The target was a thioredoxin family protein from Demequina, or possibly one domain of it: MAPRVSLLVRAGCHLCADARALVEQECATADVDWREVDVDAHERLAERFGDEVPVVIVDQQVVGFWRIDPARLRAALQAGPGSVHA

The starting binder was an antibody Fv: VH: EVQLVESGGGLVQPGGSLRLSCAASGFTISSYVIHWVRQAPGKGLEWVASIKSSLGVTSYADSVKGRFTISADTSKNTAYLQMNSLRAEDTAVYYCARNGKRKYDSSGYYGSPPLEYWGQGTLVTVSS VL: DIQMTQSPSSLSASVGDRVTITCRASQSIYSDLAWYQQKPGKAPKLLIYSASSLQSGVPSRFSGSRSGTDFTLTISSLQPEDFATYYCQQYIYEHLTFGQGTKVEIK

The two are predicted to dock like this:
């Protein structure tokens, strides 16, 4: 079963450690699974997201990039799967 | 050279609508965050809205949320601010601005300067 | 929203004076603070980003510093072209806010 949350990262990304800590904490609080994705393992991801890492995606929507707002992440987690509108 | 040129300002009645344009040259708008910032006559600066079009990320000030929509058309290299349900307090010069290139700072994170380049502004007057 | 309280609202100074303007954030914004200069009829100009980093082309008499949520813009020796209004602005997340501005006038 695919996690609701993906954290997109890249090697040598100074902001990615902060984003990982936040996503780990907020997802644990919300009881939501998440995964970390190295954009350089996929050519399309590196092209689309590489300059904006870290990127947080919840339910197929980007909710933050670079420095992730905890409130925006929490709101997305509370909305639940399939209730997100573009 | 980086340029931002606003257009579309004018006189409009309360409750009316207006669309502002921010034509960009010297860079591709999808590579940056584009902002609208306004300044009422004799007043300070107020951020209005931002878009990172490549990621589909937008944000709005509470004062305009639900009434204004920021968008971008990459084929025209132009950002837009659709303003609906206009009020007298929306009277201002509207600037578009672009963030800077991603930089390393003393805390070790890659951020970018906000609002590094600005247009000349376009005046919106909301009056009956 | 994160409120930025800027002081003073105005000041009078002479050429050559050291000028200090302060800005306080209502919560932690780390060092994600910028300073802008604006002259009448013109768009603002970025002076300082990341609290203390000088923007390219800005004279070295401008400097910025941070202590917790308190931020300071300093002009070490005021020049005639520095009479303007100055704004701080936080940019930690997607919602940006400006201080109310400080007008620097000729004494």
């Amino acid at each position: 079963m695919a996690p609701r949350v993906s954290l997109l990262v890249r090697a040598g990304c100074h902001l990615c450690a902060d984003a990982r800590a936040l996503v780990e904490q907020e997802c644990a609080t919300a009881d939501v699974d998440w995964r970390e994705v190295d954009v350089d393992a996929h050519e399309r991801l590196a092209e689309r997201f590489g300059d904006e890492v870290p990127v947080v995606i919840v339910d197929q929507q980007v909710v933050g990039f670079w420095r992730i707002d905890p409130a925006r992440l929490r709101a997305a987690l509370q909305a639940g799967p399939g209730s997100v509108h573009a | 050279e980086v340029q931002l040129v606003e257009s579309g300002g004018g006189l409009v009645q309360p409750g009316g609508s207006l669309r502002l344009s921010c034509a960009a040259s010297g860079f591709t708008i999808s590579s940056y965050v584009i902002h609208w910032v306004r300044q009422a006559p004799g007043k300070g600066l107020e951020w209005v809205a931002s878009i990172k079009s490549s990621l589909g990320v937008t944000s709005y000030a509470d004062s305009v949320k639900g009434r204004f929509t920021i968008s971008a058309d990459t084929s025209k290299n132009t950002a837009y601010l659709q303003m609906n349900s206009l009020r007298a307090e929306d009277t201002a010069v509207y600037y578009c601005a672009r963030n800077g290139k991603r930089k390393y700072d003393s805390s070790g994170y890659y951020g970018s300067p906000p609002l590094e380049y600005w247009g000349q502004g376009t005046l919106v007057t909301v009056s009956s | 929203d994160i409120q930025m309280t800027q002081s003073p609202s105005s000041l009078s100074a002479s050429v050559g004076d050291r000028v200090t303007i302060t800005c306080r954030a209502s919560q932690s914004i780390y060092s994600d603070l910028a300073w802008y200069q604006q002259k009448p009829g013109k768009a603002p100009k970025l002076l300082i980003y990341s609290a203390s980093s000088l923007q390219s082309g800005v004279p070295s008499r401008f400097s910025g510093s941070r202590s917790g949520t308190d931020f300071t813009l300093t002009i070490s020796s005021l020049q005639p072209e520095d009479f303007a209004t100055y704004y701080c602005q936080q940019y930690i997340y997607e919602h940006l806010t400006f201080g109310q501005g400080t007008k620097v006038e000729i004494k």

HC and LC mark the binder's heavy and light chains, each numbered sequentially, and unmarked residues belong to the target. All structures and binding outcomes here were computed predictions, not measurements.

The site combined a hydrophobic patch around V62, F65 and W66 with acidic D51 and E52, basic R67 and R72, and the stretch from R10 to L15. At the start, HC V33, HC L55 and HC V57 gathered around F65, HC K52 formed a salt bridge with E52, and CDR-H3 reached W66 and L15. LC D32 paired with R67, LC E94 paired with R72, and LC Y93 lay along R67 to P70.

The first candidate, HC R102H with HC S112L, left the predicted hold on the target looser than the starting design's. Both CDR-H3 positions still touched W66, but histidine lacked the arginine's hydrogen bonds to the backbone of D51 and V53, perhaps because of its shorter reach.

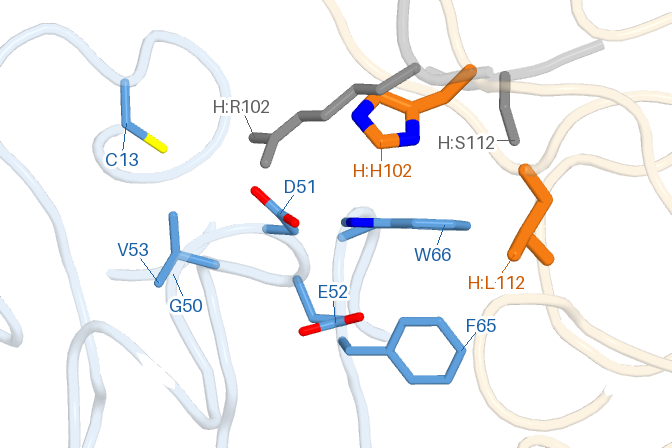
HC R102H and HC S112L near D51, V53 and W66, with old side chains gray, new ones orange and target residues blue. Dashes in these pictures mark polar contacts in a single prediction; the description keeps to bonds found in a majority of the models.

With the starting design still the running best, HC G108L with HC S112I lowered predicted affinity. Isoleucine met W66 as serine had, while leucine gave up the glycine's faint contact with H14. The extra hydrophobic bulk found no new partner.

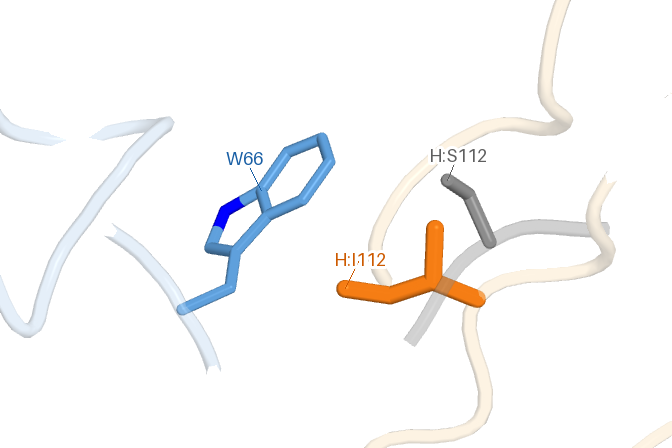
HC S112I beside W66.

The hold of the HC Y104P, HC Y110F candidate was also computed to be looser. HC position 104 had no stable contact before or after. Phenylalanine lost the tyrosine's light touch on H14, L15 and W66, and HC S112 left W66. Proline's rigidity or the missing hydroxyl may have altered the loop.

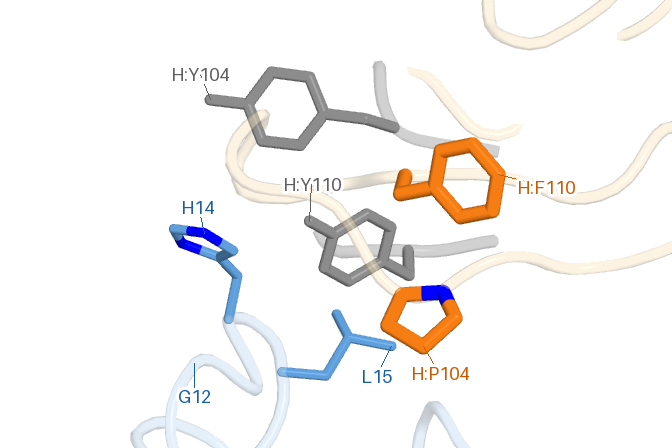
HC Y104P and HC Y110F near G12, H14 and L15.

HC G108S, HC Y109S and LC Y30Q together tightened the modelled hold, and this candidate became the running best. HC position 109 traded packing on L15 for a hydrogen bond to R67, which the CDR-L1 glutamine now only grazed. HC S108 brushed L15 instead of H14, and HC S112 left W66. Meanwhile the unchanged HC Y104 settled against R10 and bonded to D51 through its backbone. A rearranged CDR-H3 may explain the gain, though no single replacement could be credited.

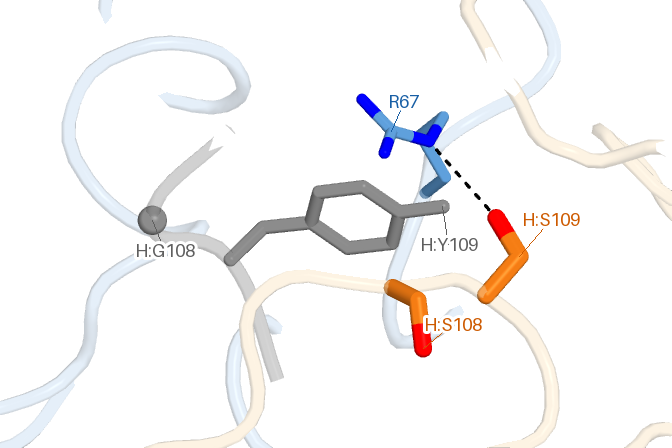
HC Y109S and HC G108S near R67, with the old binder laid onto the new pose.

From this new baseline, HC V57I with HC R102L sharply lowered predicted affinity. In CDR-H2, isoleucine kept the valine's contacts with V62 and F65. Leucine packed on L15 and W66, but its side chain could not replace the arginine's hydrogen bond to the D51 backbone, and HC Y104 lost R10 and D51. Removing a positive charge near an acidic patch may have contributed.

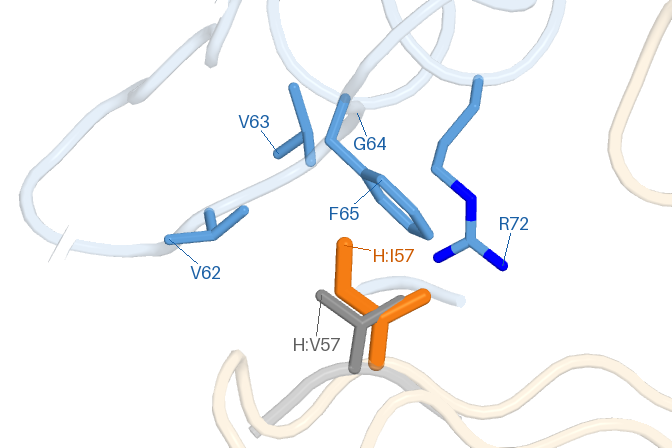
HC V57I among V62, G64, F65 and R72.

Judged against the running best, the candidate with HC S106F, HC Y110F and LC I92E had a far looser predicted hold. Previously HC S106 had skimmed H14, HC Y110 had made no lasting contact, and LC I92 had rested on R67. The variant could not be placed reliably, so there were no new contacts to explain the drop.

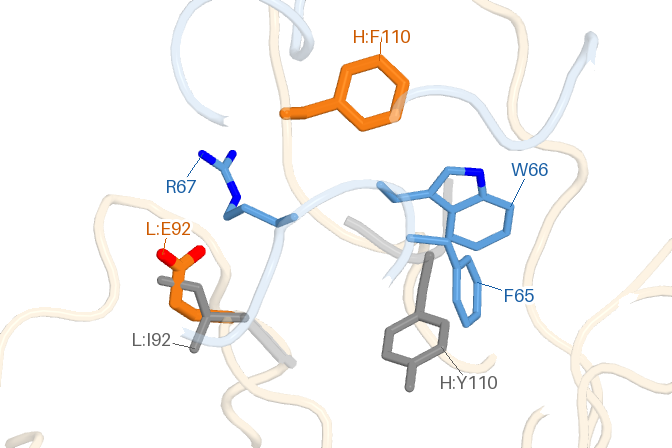
HC Y110F and LC I92E near F65, W66 and R67, with the variant laid onto the earlier design's pose.

HC V33F, LC D32S and LC E94P left the modelled hold much looser. The salt bridges to R67 and R72 disappeared, although proline still touched R72 and removed a negative charge near D69. The larger CDR-H1 side chain kept F65 but lost W66. The binder shifted, bringing LC Y93 onto G64 and F65 while HC K52 and HC V57 left F65. Both crowding and lost charge pairing were plausible causes.

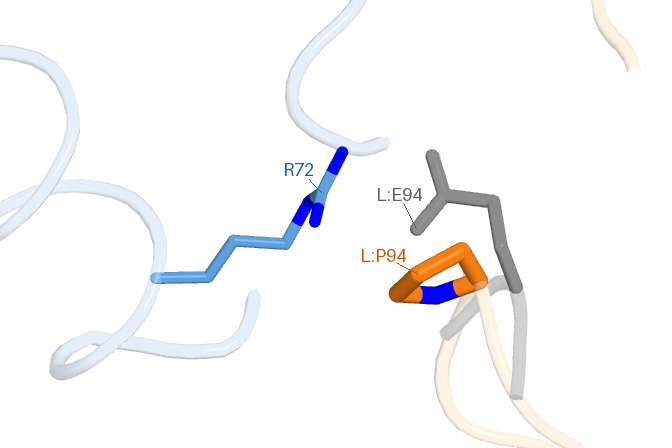
LC E94P beside R72, with the old binder laid onto the new pose.

HC V57D, HC Y104N and HC Y110F reduced expected affinity relative to the running best. Aspartate stayed on V62 and F65 and added a salt bridge to R72, while HC position 110 remained out of contact. Asparagine bonded to the G50 backbone but gave up the tyrosine's contacts with R10, G12 and D51. The new polar contacts apparently did not repay the lost ring packing or the cost of a charge beside hydrophobic residues.

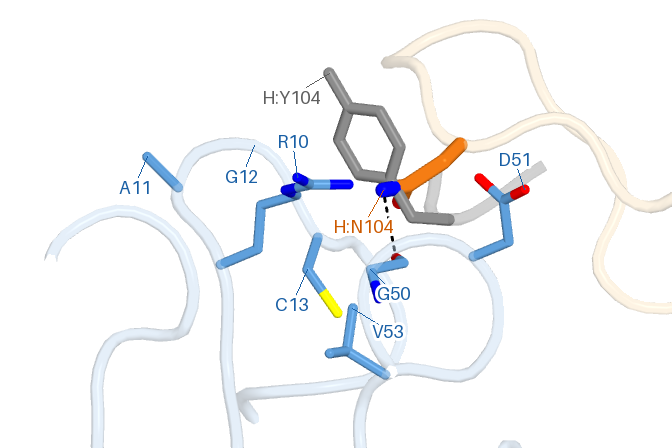
HC Y104N near R10, G12, G50 and D51.

The predicted hold of the HC V57R, HC S109W, LC Y93L candidate was far looser. These replacements altered the residues that had met V62 and F65, bonded to R67, and covered R67 to P70, respectively. No dependable binding position emerged, so repulsion between the new arginine and R72 remained only a guess.

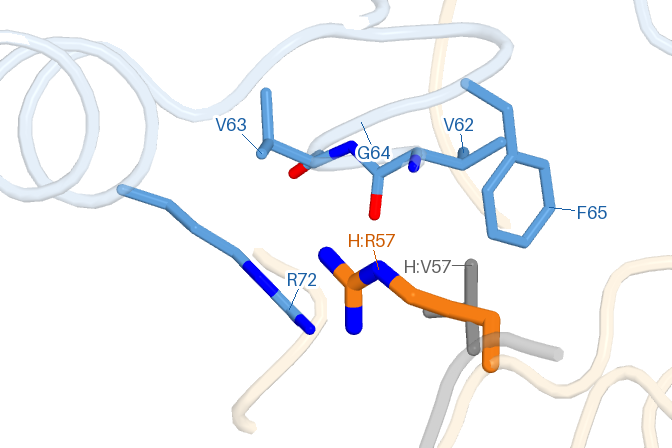
HC V57R near V62, F65 and R72, with the variant laid onto the earlier design's pose.

HC T58E, HC D105H and LC Q30W loosened the computed hold. Tryptophan packed on R67 more fully than glutamine had, but HC position 58 lost its backbone hydrogen bond to R72, and glutamate formed no salt bridge there. Histidine still grazed G12 but no longer H14. Complementary charges evidently did not guarantee a pairing.

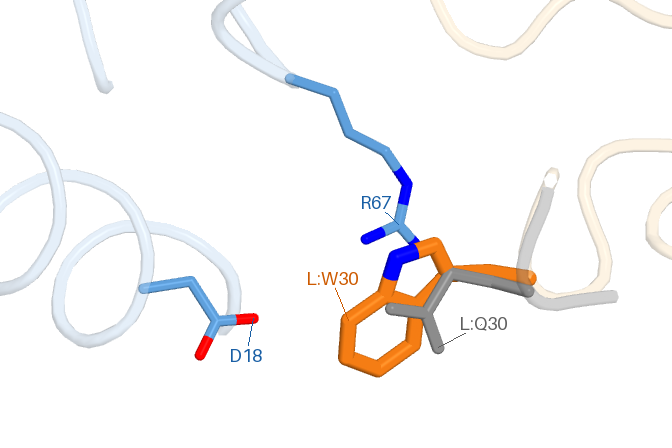
LC Q30W near D18 and R67.

Against the same baseline, HC S54Q with HC Y104S lowered predicted affinity. Glutamine turned a marginal contact with R48 into hydrogen bonds, but the small serine at HC position 104 lost R10, G12 and D51. This again suggested that the tyrosine was worth more than added polar contacts.

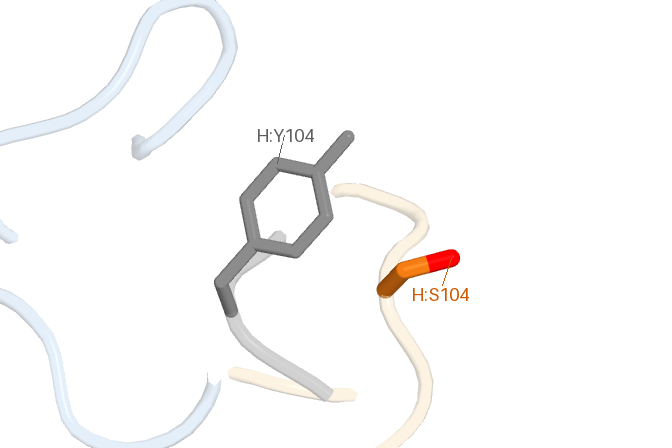
HC Y104S, with the old binder laid onto the new pose and no target residue close enough to draw.

The candidate with HC S53T, HC S109Y and LC D32S was modelled to hold far more loosely. HC position 53 stayed clear of the target. R67 lost both the hydrogen bond from HC S109 and the salt bridge from LC D32, with the tyrosine only brushing it and L15. HC Y104 also lost its bond to D51.

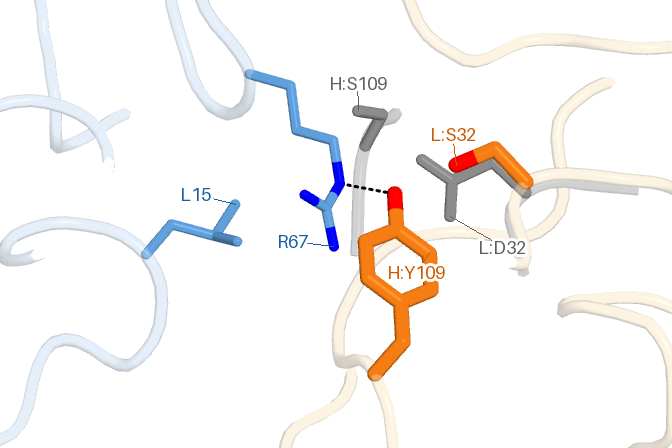
HC S109Y and LC D32S near L15 and R67, with the old binder laid onto the new pose.

HC V57I, HC S109Y and LC D32S likewise left the predicted hold much looser. Isoleucine added contact with G64, and this time tyrosine packed on L15 and R67 and kept the hydrogen bond. Yet the salt bridge was again missing, HC V33 left W66, and HC Y104 left R10 and D51. A neutral hydrogen bond seemed a poor substitute for an acid facing R67.

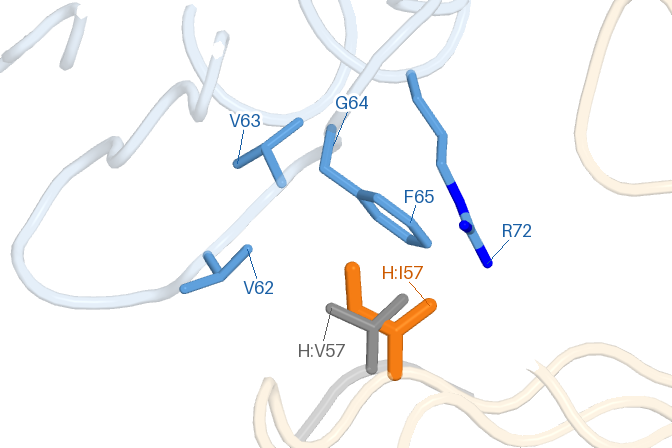
HC V57I beside V62, G64 and F65.

Compared with the running best, HC S107K with LC I92T lowered expected affinity. Lysine skimmed H14 as serine had, and threonine stayed on R67, though with less nonpolar surface to offer. HC R102 exchanged its bond to D51 for packing on L15. These contacts did not clearly explain the decline.

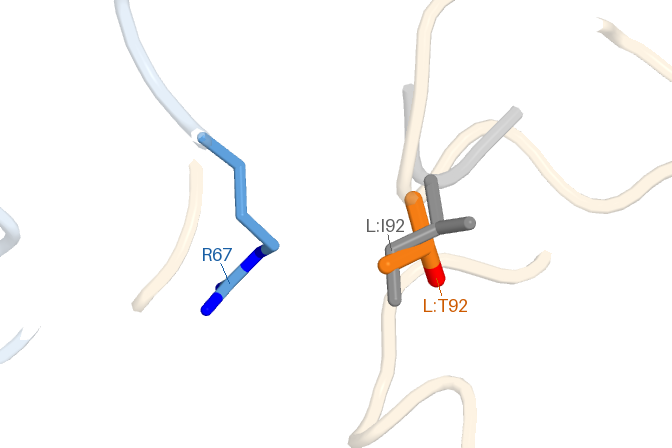
LC I92T beside R67.

The HC N99R, HC S109Y candidate had a firmer predicted hold and became the running best. Arginine only grazed W66, as asparagine had, and tyrosine gave up the bond to R67 without finding a stable partner. HC R102 gained L15, while both it and HC Y104 lost their bonds to D51, which were therefore dispensable here. The replacements' own contacts did not explain the gain, but they may have reshaped CDR-H3.

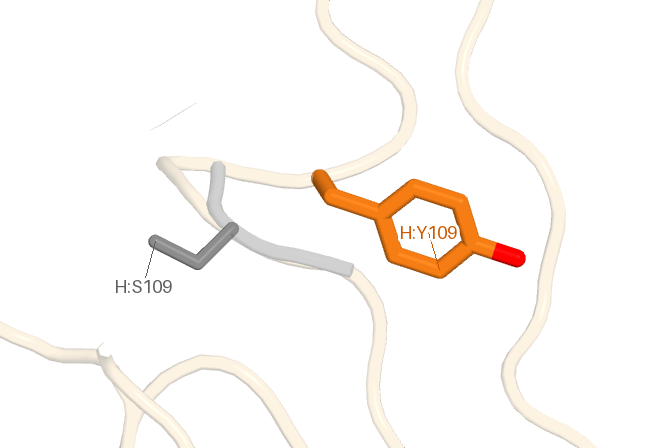
HC S109Y, with the old binder laid onto the new pose and no target residue near enough to draw.

That candidate was the best overall, with a confidently modelled interface and far better predicted binding than the start. It carried HC N99R, HC G108S and LC Y30Q, with HC position 109 restored to tyrosine.

Its sequence was: VH: EVQLVESGGGLVQPGGSLRLSCAASGFTISSYVIHWVRQAPGKGLEWVASIKSSLGVTSYADSVKGRFTISADTSKNTAYLQMNSLRAEDTAVYYCARRGKRKYDSSSYYGSPPLEYWGQGTLVTVSS VL: DIQMTQSPSSLSASVGDRVTITCRASQSIQSDLAWYQQKPGKAPKLLIYSASSLQSGVPSRFSGSRSGTDFTLTISSLQPEDFATYYCQQYIYEHLTFGQGTKVEIK

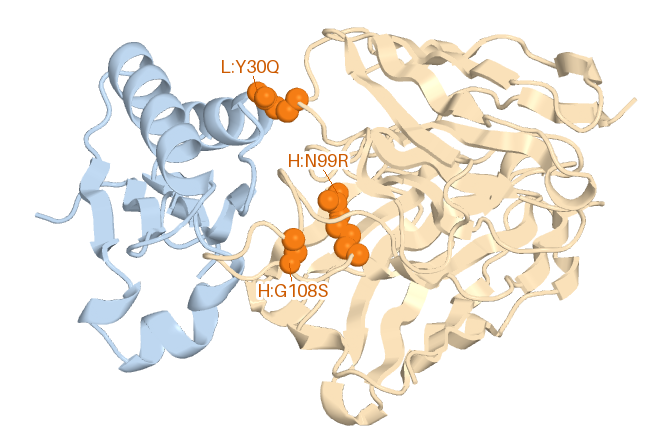
The final complex, with the target pale blue, the binder pale orange and side chains that differ from the start as orange spheres.

The predictions favored compact hydrophobic side chains at HC V33, HC L55 and HC V57 around F65, with positive HC K52 facing E52 and the HC T58 backbone bonded to R72. In CDR-H3, they favored a long arginine at HC position 102 against L15 and W66, and an aromatic ring at HC position 104. In the final model, that tyrosine packed on R10, G12, C13 and V53, while its backbone and those of HC D105 and HC S106 bonded to H14. Around R67, they favored acidic LC D32, flanked by LC Q30, nonpolar LC I92 and aromatic LC Y93.

Although every replacement was tested in company, the pattern argued against removing the acid at LC position 32, which always accompanied a large predicted loss. It also argued against shrinking HC R102 or HC Y104, adding bulk or charge beside F65, and giving up established packing for a new polar contact.